The target is a Streptomyces protein of peptidase inhibitor family I36, or possibly one domain of it.

Target sequence: MFRKIFVVAAAATLFGLATVPAQAASGPPSGAPCSVGSTSTICFAAYGDHIWVKDTKADGHAAVGLWVYSSDLATGHYCANATGAKGGWKDCNYNMRENVQIRFRSYSRAHADDNEHWVSGTASPLFYANTGG

Starting antibody Fv, with the heavy chain (HC) and light chain (LC) each numbered sequentially: VH: EVQLQQSGAELVRAGSSVKMSCKASGYTFTSYYMNWVKQRPGQGLEWIGYIRPKSGRTKYNEKFKGKTTLTVDKSSSTAYMQLRSLTSEDSAVYFCARGPTHLAGLLNDYWGQGTTLTVSS VL: DISMTQGTSSLSARLGDRVTISCRASQDIDNFLNWYQQKPDGTVSLLIYYANDLQSGVPSRFSGSGSGTDYSLTISTLEQEDIATYFCQQNYTDSGTFGGGTKLEIK

Backbone model:
């Protein structure tokens, strides 16, 4: 009946022997719920309140991830990935309320200066998730 | 208490223009689309267009392009619809209806009472 | 453009009946389907959005179901106040096309 023992490898930063570049995640963590559309994908990672957006079609339109609190459908929160279909994931970090439901989807943005309008037919399925506590 | 109060019935001559209003109260006017919907007897509901009060940006059903102009006055929380070059085909009840701009798209969660337009020859 | 078809333009039922009103889209609309009620006095209100989400204040006897191209509105126990015309609407596109309506009457 052992509790886990954490072994932390301490970095010897005083000597400057290794400068380890900050490792950015290349995509959402395993198991994150994802909504997959015809031109984009959005995933929600409850740890740290991350919205991840990928553009999956080379069509000249940015991919936009949209999320709202289920209790406030009037206030949209947007994560735009304008890096194109080969640009990988955009990670947007938020400070969401704890233990509430959100709804999220992605789409191709119809106009470069307007995250609130999408190209018809590009919206991904609407997904629900609970934020972490 | 969301309310959309529309202007009174209109009787106008063919060839003229009309401008009707939709005054909003009980919510933040600039946070919602304002949709306009036409209803002729026996034809059901027909979407005319919307305006985003925050930016003034509009989108019209192609059938109503050139016929219709949507505007807002943010200081009075009022949306307006102007119809031009009126014909008998424009005789209908016209509704304003608000909707959130997000997730549900052009969802019409609260409706005005309607404005009856009668176009006489 | 997406067309919306309500296969029944008029429906008669008795108080207490379970009533189902159907709506079909010309393409997959991914649950972007709303239901509206228009009372005889002309008043329109939202009942259901996103295929099966109940609008605040709407009685629980109303429910929505379906997916893809085929959707339904159900009234589990018909009441006198449910006499109305019911419209479906797609909002998969930003044009917001309505169905032709189903008028519900009491036998």
């Amino acid at each position: 009946m052992f509790r886990k023992i954490f072994v932390v490898a301490a970095a010897a930063t005083l000597f400057g022997l290794a400068t380890v570049p900050a490792q950015a995640a290349s995509g959402p963590p395993s198991g994150a719920p994802c909504s997959v559309g015809s031109t984009s994908t959005i995933c929600f990672a409850a740890y740290g309140d991350h919205i991840w957006v990928k553009d999956t079609k080379a069509d000249g339109h940015a991919a936009v991830g949209l999320w709202v609190y289920s209790s406030d459908l009037a206030t949209g929160h947007y994560c735009a990935n304008a890096t194109g279909a080969k640009g990988g994931w955009k990670d947007c970090n938020y400070n969401m309320r704890e233990n509430v439901q959100i709804r999220f989807r992605s789409y191709s943005r119809a106009h470069a200066d307007d995250n609130e309008h999408w190209v018809s037919g590009t919206a991904s399925p609407l997904f629900y998730a609970n934020t972490g506590g | 208490e969301v309310q959309l109060q529309q202007s009174g019935a209109e009787l106008v001559r063919a060839g003229s223009s009309v401008k009707m209003s939709c005054k909003a109260s009980g919510y933040t006017f600039t946070s919602y689309y304002m949709n306009w919907v036409k209803q002729r007897p026996g034809q059901g509901l027909e979407w005319i267009g919307y305006i985003r009060p925050k930016s003034g940006r509009t989108k019209y059903n192609e059938k109503f392009k050139g016929k219709t102009t949507l505007t807002v006055d943010k200081s009075s929380s009022t949306a307006y619809m102007q119809l031009r070059s009126l014909t008998s085909e424009d005789s209908a009840v016209y509704f304003c209806a608000r909707g959130p701009t997000h997730l549900a798209g052009l969802l019409n969660d609260y409706w005005g009472q309607g404005t009856t337009l009668t176009v006489s020859s | 453009d997406i067309s919306m078809t309500q296969g029944t333009s008029s429906l008669s039922a008795r108080l207490g009946d379970r009533v189902t009103i159907s709506c079909r889209a010309s393409q997959d609309i991914d649950n972007f389907l709303n239901w509206y009620q228009q009372k005889p006095d002309g008043t329109v209100s939202l009942l259901i959005y996103y295929a099966n989400d109940l609008q605040s204040g709407v009685p629980s006897r109303f429910s929505g179901s379906g997916s893809g191209t085929d959707y339904s509105l159900t009234i589990s126990t018909l009441e006198q106040e449910d006499i109305a015309t019911y419209f479906c609407q797609q909002n998969y596109t930003d044009s917001g096309t309505f169905g032709g309506g189903t008028k519900l009457e009491i036998k």

All structures and changes in binding described here come from computation, not experiment.

The first step puts threonine in place of LC Asp30, in CDR-L1, and the design ranks higher. The aspartate rests against target Pro125, which the threonine only grazes, while HC Tyr33 gains a hydrogen bond to the backbone of target Glu116. One possible explanation is that a neutral side chain is easier than a carboxylate to shield from water beside a proline. This design becomes the template, the basis for further mutations and comparisons.

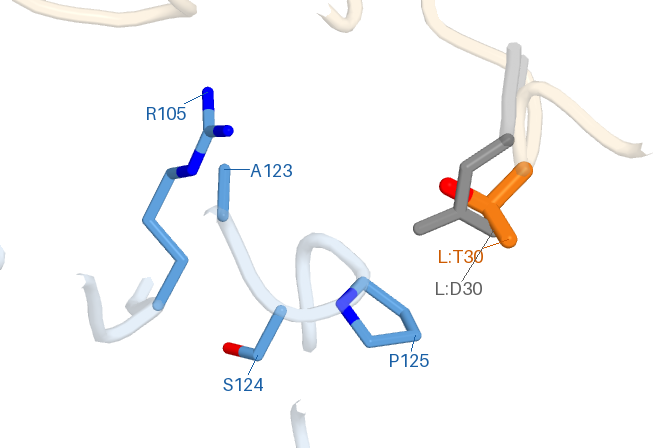
Threonine in place of LC Asp30 near target Pro125, with the old side chain gray, the new one orange and target residues blue. Throughout, dashed lines are the polar contacts of just the one model drawn; the description keeps to bonds found in a majority of the models.

Proline in place of HC Ala104, in CDR-H3, is predicted to be tolerated, with no real gain. The alanine just brushes target Arg105 and Trp118. The proline lies against both, reaches Leu66 and Tyr107, and forms a backbone hydrogen bond to Arg105. Elsewhere, however, HC Leu103 leaves target Leu126 and HC Arg52 loses its salt bridge to target Asp114, so gains and losses may cancel. The template keeps its alanine.

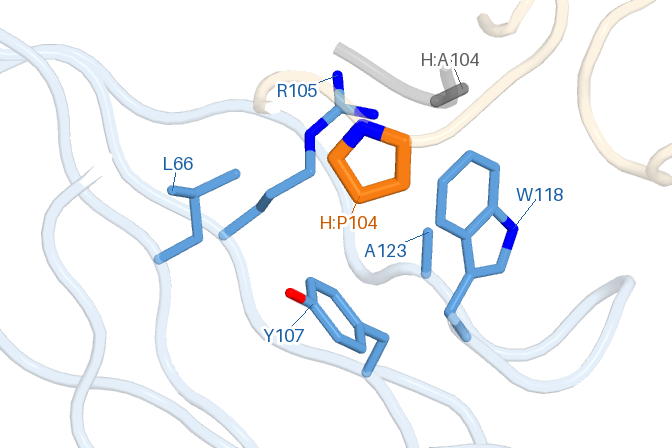
Proline in place of HC Ala104, with target Leu66, Arg105, Tyr107 and Trp118.

With tyrosine in place of HC Arg57, in CDR-H2, the ranking is essentially unchanged. The arginine touches target His111 and forms salt bridges to Asp113 and Asp114, whereas the tyrosine leans on His117. HC Arg52 also takes over from HC Tyr50 in hydrogen bonding to that histidine. Exposed salt bridges often contribute little because water competes for the charges, which may be why these can be traded away. The mutation is not kept.

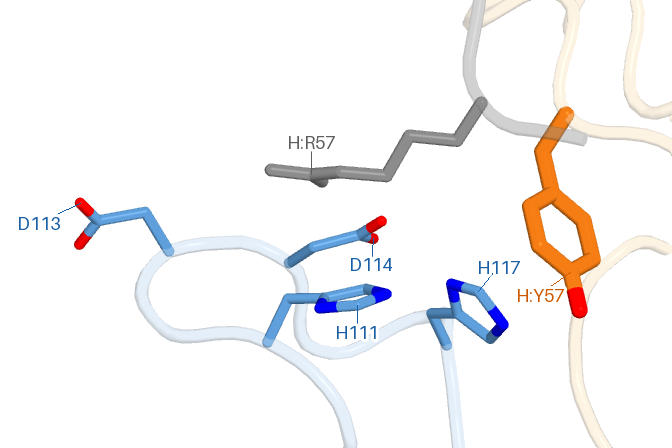
Tyrosine in place of HC Arg57, with target His111, Asp113, Asp114 and His117.

Asparagine in place of LC Asp94, in CDR-L3, is predicted to be harmless but no improvement. Both residues hydrogen bond to target Ser120. The asparagine adds a backbone-mediated bond to that serine, and it touches target Trp118 and bonds to its backbone. These new bonds may merely replace ones to water, and the negative charge appears dispensable. The template stays as it is.

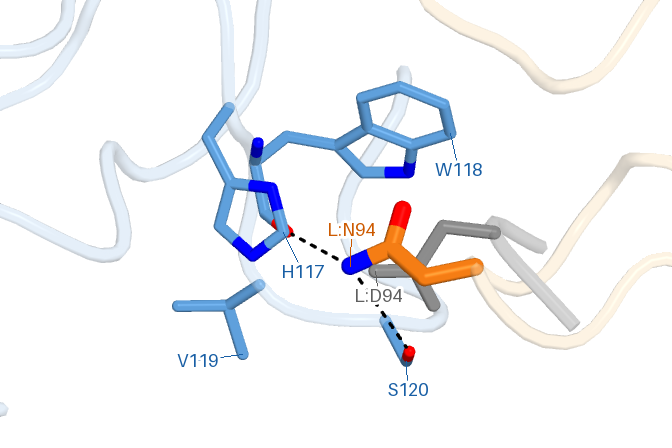
Asparagine in place of LC Asp94, with target Trp118 and Ser120.

The next step tries lysine in place of HC Arg52, in CDR-H2, and the design ranks about level with the template. The arginine forms salt bridges to target Asp114 and Glu116, while the lysine holds only Asp114. The arginine's broader reach across this acidic loop seems to count for little here. Arg52 is retained.

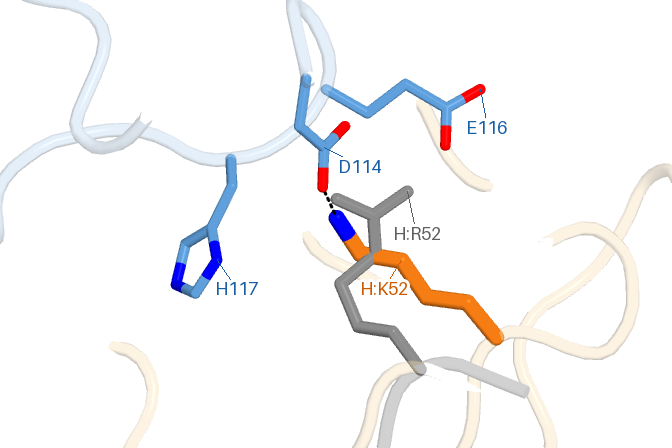
Lysine in place of HC Arg52, with target Asp114, Glu116 and His117.

Threonine in place of HC Tyr33, in CDR-H1, is predicted to boost binding. The tyrosine hydrogen bonds to the backbone of target Glu116, and the threonine makes no lasting contact with the target at all. The neighbors rearrange, however: HC Arg52 takes up a bond to the Glu116 backbone, HC Thr101 bonds to its side chain, and HC Arg57 settles against target His117. Some contacts disappear, including the salt bridge from HC Arg52 to target Asp114. Removing the bulky ring plausibly lets the surrounding loops fit better, and Thr33 joins the template.

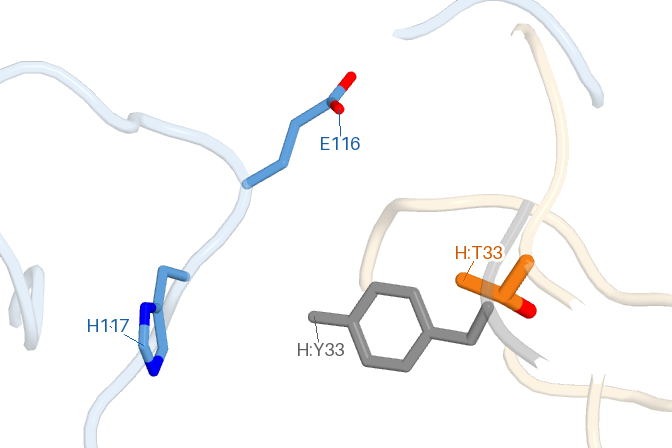
Threonine in place of HC Tyr33, with target Glu116 and His117.

Tyrosine in place of HC Arg57 is tested again on this template, and now it ranks lower. Here the arginine already touches target His117 and hydrogen bonds to it, besides forming a salt bridge to Asp114. The tyrosine reproduces the histidine contacts but gives up the salt bridge, apparently with nothing new to offset the loss. A mutation's effect can thus depend on its surroundings. Arg57 stays.

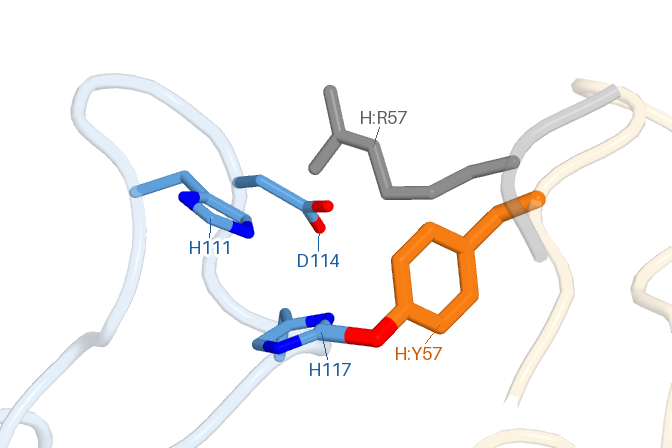
Tyrosine in place of HC Arg57, with target His111, Asp114 and His117.

Serine in place of HC Gly105, in CDR-H3, leaves predicted binding much as it was. The glycine has no persistent partner on the target, while the serine touches target Leu73 and hydrogen bonds to its backbone. There seems to be room for a small side chain, though the new bond may only repay the cost of taking the hydroxyl out of water. The glycine remains.

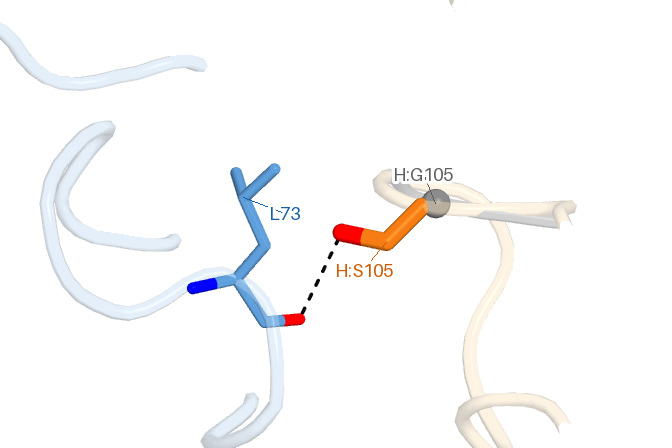
Serine in place of HC Gly105, beside target Leu73.

Leucine in place of HC Thr101, also in CDR-H3, is predicted to be harmful. The threonine hydrogen bonds to target Glu116, but the leucine can only lie against it. HC His102 gains contact with target Val68 and Leu73, yet this does not rescue the design. The likely cost is a carboxylate left facing hydrocarbon where it had a polar partner. The template keeps Thr101.

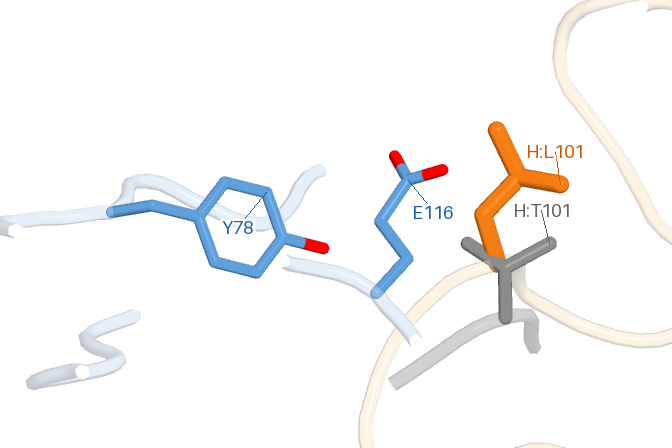
Leucine in place of HC Thr101, with target Tyr78 and Glu116.

With valine in place of HC Ala104, the design ranks lower. In the current template the alanine sits against target Leu66 and Val68, and the valine reaches only those same residues. HC His102 even gains contact with target Ala74, so the contacts do not explain the drop. Valine branches right next to the backbone, and it may constrain the loop without extending far enough to compensate. It is dropped.

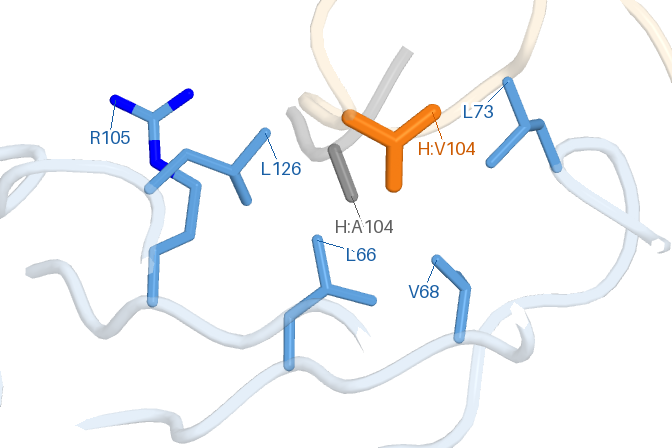
Valine in place of HC Ala104, with target Leu66, Val68 and Leu73.

Leucine in place of HC Ala104 is predicted to boost binding greatly. It keeps the alanine's contacts with target Leu66 and Val68 and extends to Trp67, Arg103, Phe104 and Arg105, spanning two stretches of strand. HC Pro100 also meets target Ala74, although LC Tyr50 and LC Asp53 lose their hydrogen bonds to target Leu126 and Tyr128. Leucine is longer than valine and branches farther out, which probably lets it fill a hollow lined by nonpolar groups and the aliphatic stems of the arginines. Leu104 is carried forward.

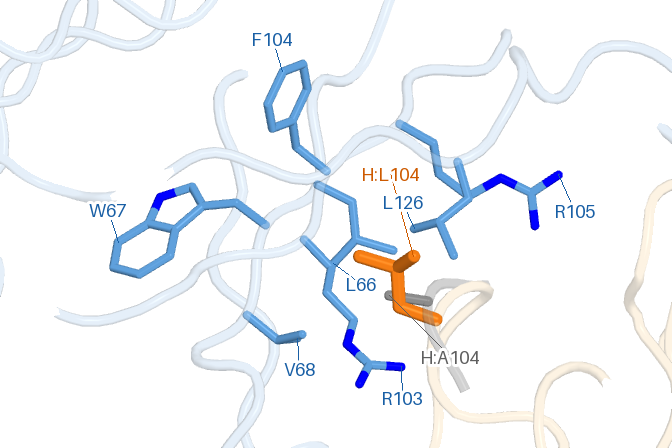
Leucine in place of HC Ala104, with target Leu66, Trp67, Val68, Arg103, Phe104 and Arg105.

Phenylalanine in place of HC Leu104 ranks far lower. The ring touches everything the leucine does and adds target Leu126, so the contacts alone give no reason for the fall. A reasonable inference is that the site selects for shape, and that a large, flat, rigid ring cannot settle where leucine does. Touching more residues need not mean fitting better. The template retains leucine.

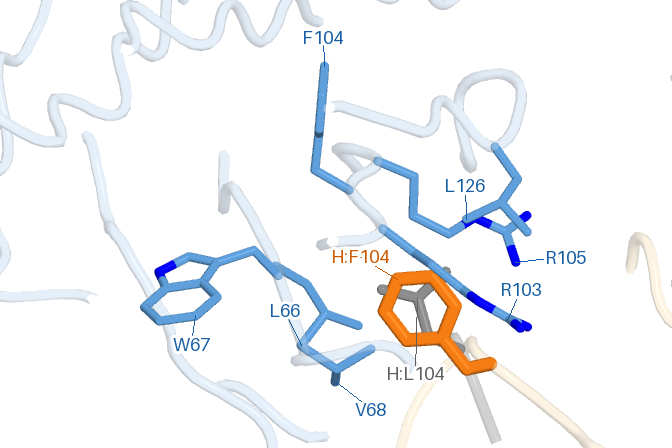
Phenylalanine in place of HC Leu104, with target Leu66, Val68, Arg103, Arg105 and Leu126.

Tyrosine in place of LC Phe32, in CDR-L1, is predicted to be tolerated without improving the design. Both rings lie against target Arg105 and Leu126, and the tyrosine adds hydrogen bonds to the Arg105 side chain and the Leu126 backbone. The shared ring presumably does the useful work, while the hydroxyl roughly breaks even. Phe32 stays in the template.

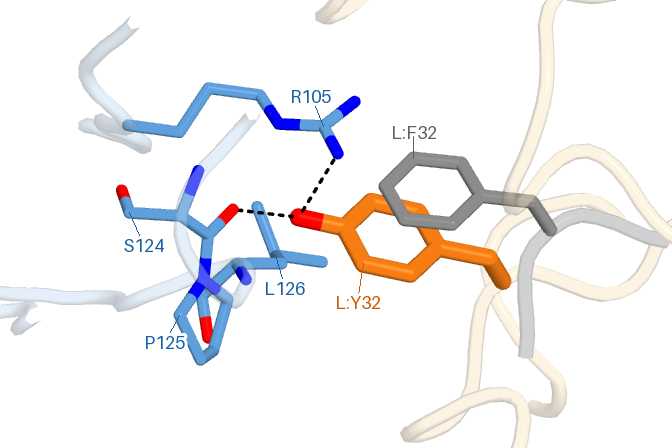
Tyrosine in place of LC Phe32, with target Arg105, Pro125 and Leu126.

The following step puts alanine in place of LC Asn91, in CDR-L3, a mutation predicted to be advantageous. The asparagine has no consistent target contact, and the alanine only skims target Arg105. The gains lie nearby: LC Tyr92 forms a backbone hydrogen bond to target Arg105, and LC Thr30 rests on target Pro125 and bonds to the backbone of Leu126. As at HC position 33, a smaller side chain seems to let its neighbors engage. Ala91 enters the template.

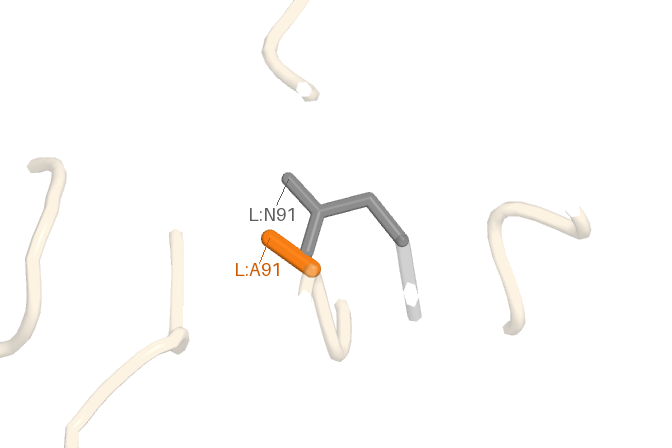
Alanine in place of LC Asn91, with no target residue near enough to be drawn.

Histidine in place of HC Leu103, in CDR-H3, is predicted to diminish binding sharply. In this template the leucine nestles among target Arg105, Tyr107 and Trp118, with a backbone hydrogen bond to Arg105. The histidine keeps that bond and adds others to Arg105 and Trp118, but it loses Tyr107. Next door, HC Leu104 slips away from target Trp67 and Arg103. A polar ring probably suits this aromatic surface poorly and unsettles the adjacent leucine too. The mutation is discarded.

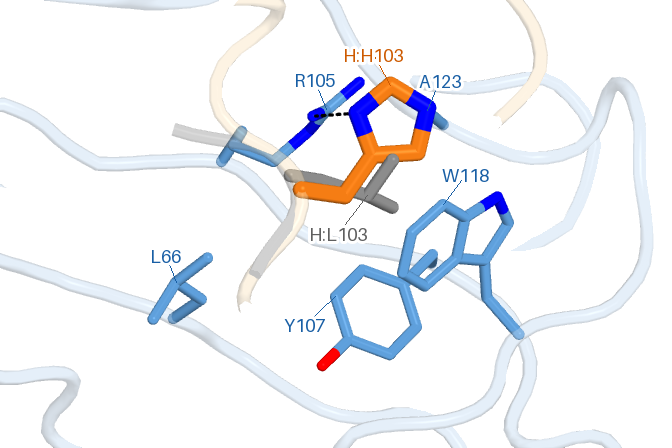
Histidine in place of HC Leu103, with target Arg105, Tyr107 and Trp118.

When glutamate goes in place of HC Arg57, the design ranks much lower. The arginine now hydrogen bonds to the backbone of target Glu116 and lies against His117. The glutamate touches and bonds to His117 but loses the bond to Glu116, and farther off LC Thr30 releases target Pro125 and Leu126. Repulsion is a likely cause, since the mutation brings a negative charge toward the target loop carrying Asp113, Asp114 and Glu116. Arg57 is kept.

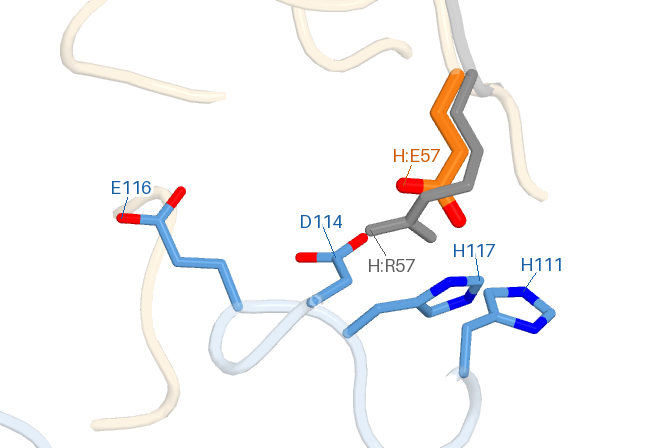
Glutamate in place of HC Arg57, with target Asp114, Glu116 and His117.

Asparagine in place of LC Tyr49, a framework residue next to CDR-L2, is predicted to be severely damaging. The tyrosine covers target Leu73, whereas the asparagine abandons it and hydrogen bonds to target Arg103. LC Tyr50 also loses Leu73, and LC Thr30 loses target Pro125 and Leu126. A new polar bond appears to be poor compensation for uncovering a hydrophobic side chain. The template keeps Tyr49.

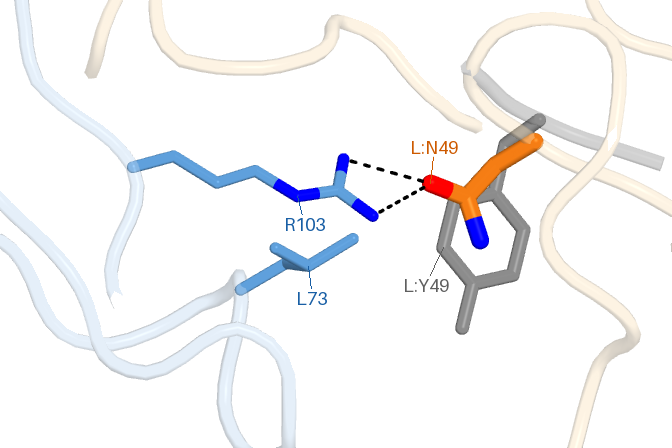
Asparagine in place of LC Tyr49, with target Leu73 and Arg103.

The best design overall carries threonine in place of HC Tyr33, leucine in place of HC Ala104, threonine in place of LC Asp30 and alanine in place of LC Asn91. It ranks far higher than the starting antibody, and its interface is predicted with confidence.

Final design: VH: EVQLQQSGAELVRAGSSVKMSCKASGYTFTSYTMNWVKQRPGQGLEWIGYIRPKSGRTKYNEKFKGKTTLTVDKSSSTAYMQLRSLTSEDSAVYFCARGPTHLLGLLNDYWGQGTTLTVSS VL: DISMTQGTSSLSARLGDRVTISCRASQDITNFLNWYQQKPDGTVSLLIYYANDLQSGVPSRFSGSGSGTDYSLTISTLEQEDIATYFCQQAYTDSGTFGGGTKLEIK

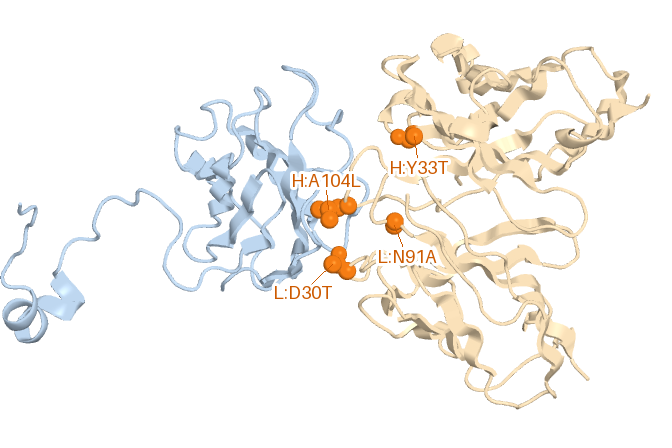
The whole final complex, with the target pale blue, the binder pale orange and the side chains that differ from the start shown as orange spheres.

Against this target, the predictions chiefly favor a pair of leucines in CDR-H3. HC Leu104 covers the strand surface around target Leu66, Val68, Arg103 and Arg105, and HC Leu103 meets target Arg105, Tyr107 and Trp118. Shape appears to matter as much as hydrophobicity at HC position 104, where alanine, valine and phenylalanine all fall short of leucine. On the light chain, the predictions favor an aromatic ring at LC position 49 over target Leu73, and accept either phenylalanine or tyrosine at LC position 32 against target Arg105 and Leu126.

At the target's acidic loop, they favor a hydrogen-bonding side chain such as HC Thr101 for Glu116, and arginine at HC position 57. Smaller residues are preferred at HC position 33 and LC position 91, apparently to make room for their neighbors, and threonine is preferred to aspartate at LC position 30, near target Pro125.

The changes to avoid, on these predictions, are a negative charge facing the acidic loop, a nonpolar replacement for the side chain bonded to target Glu116, and polar replacements for HC Leu103 or LC Tyr49. Extra hydrogen bonds at the rim bring little predicted benefit on their own, and they do not make up for lost hydrophobic fit.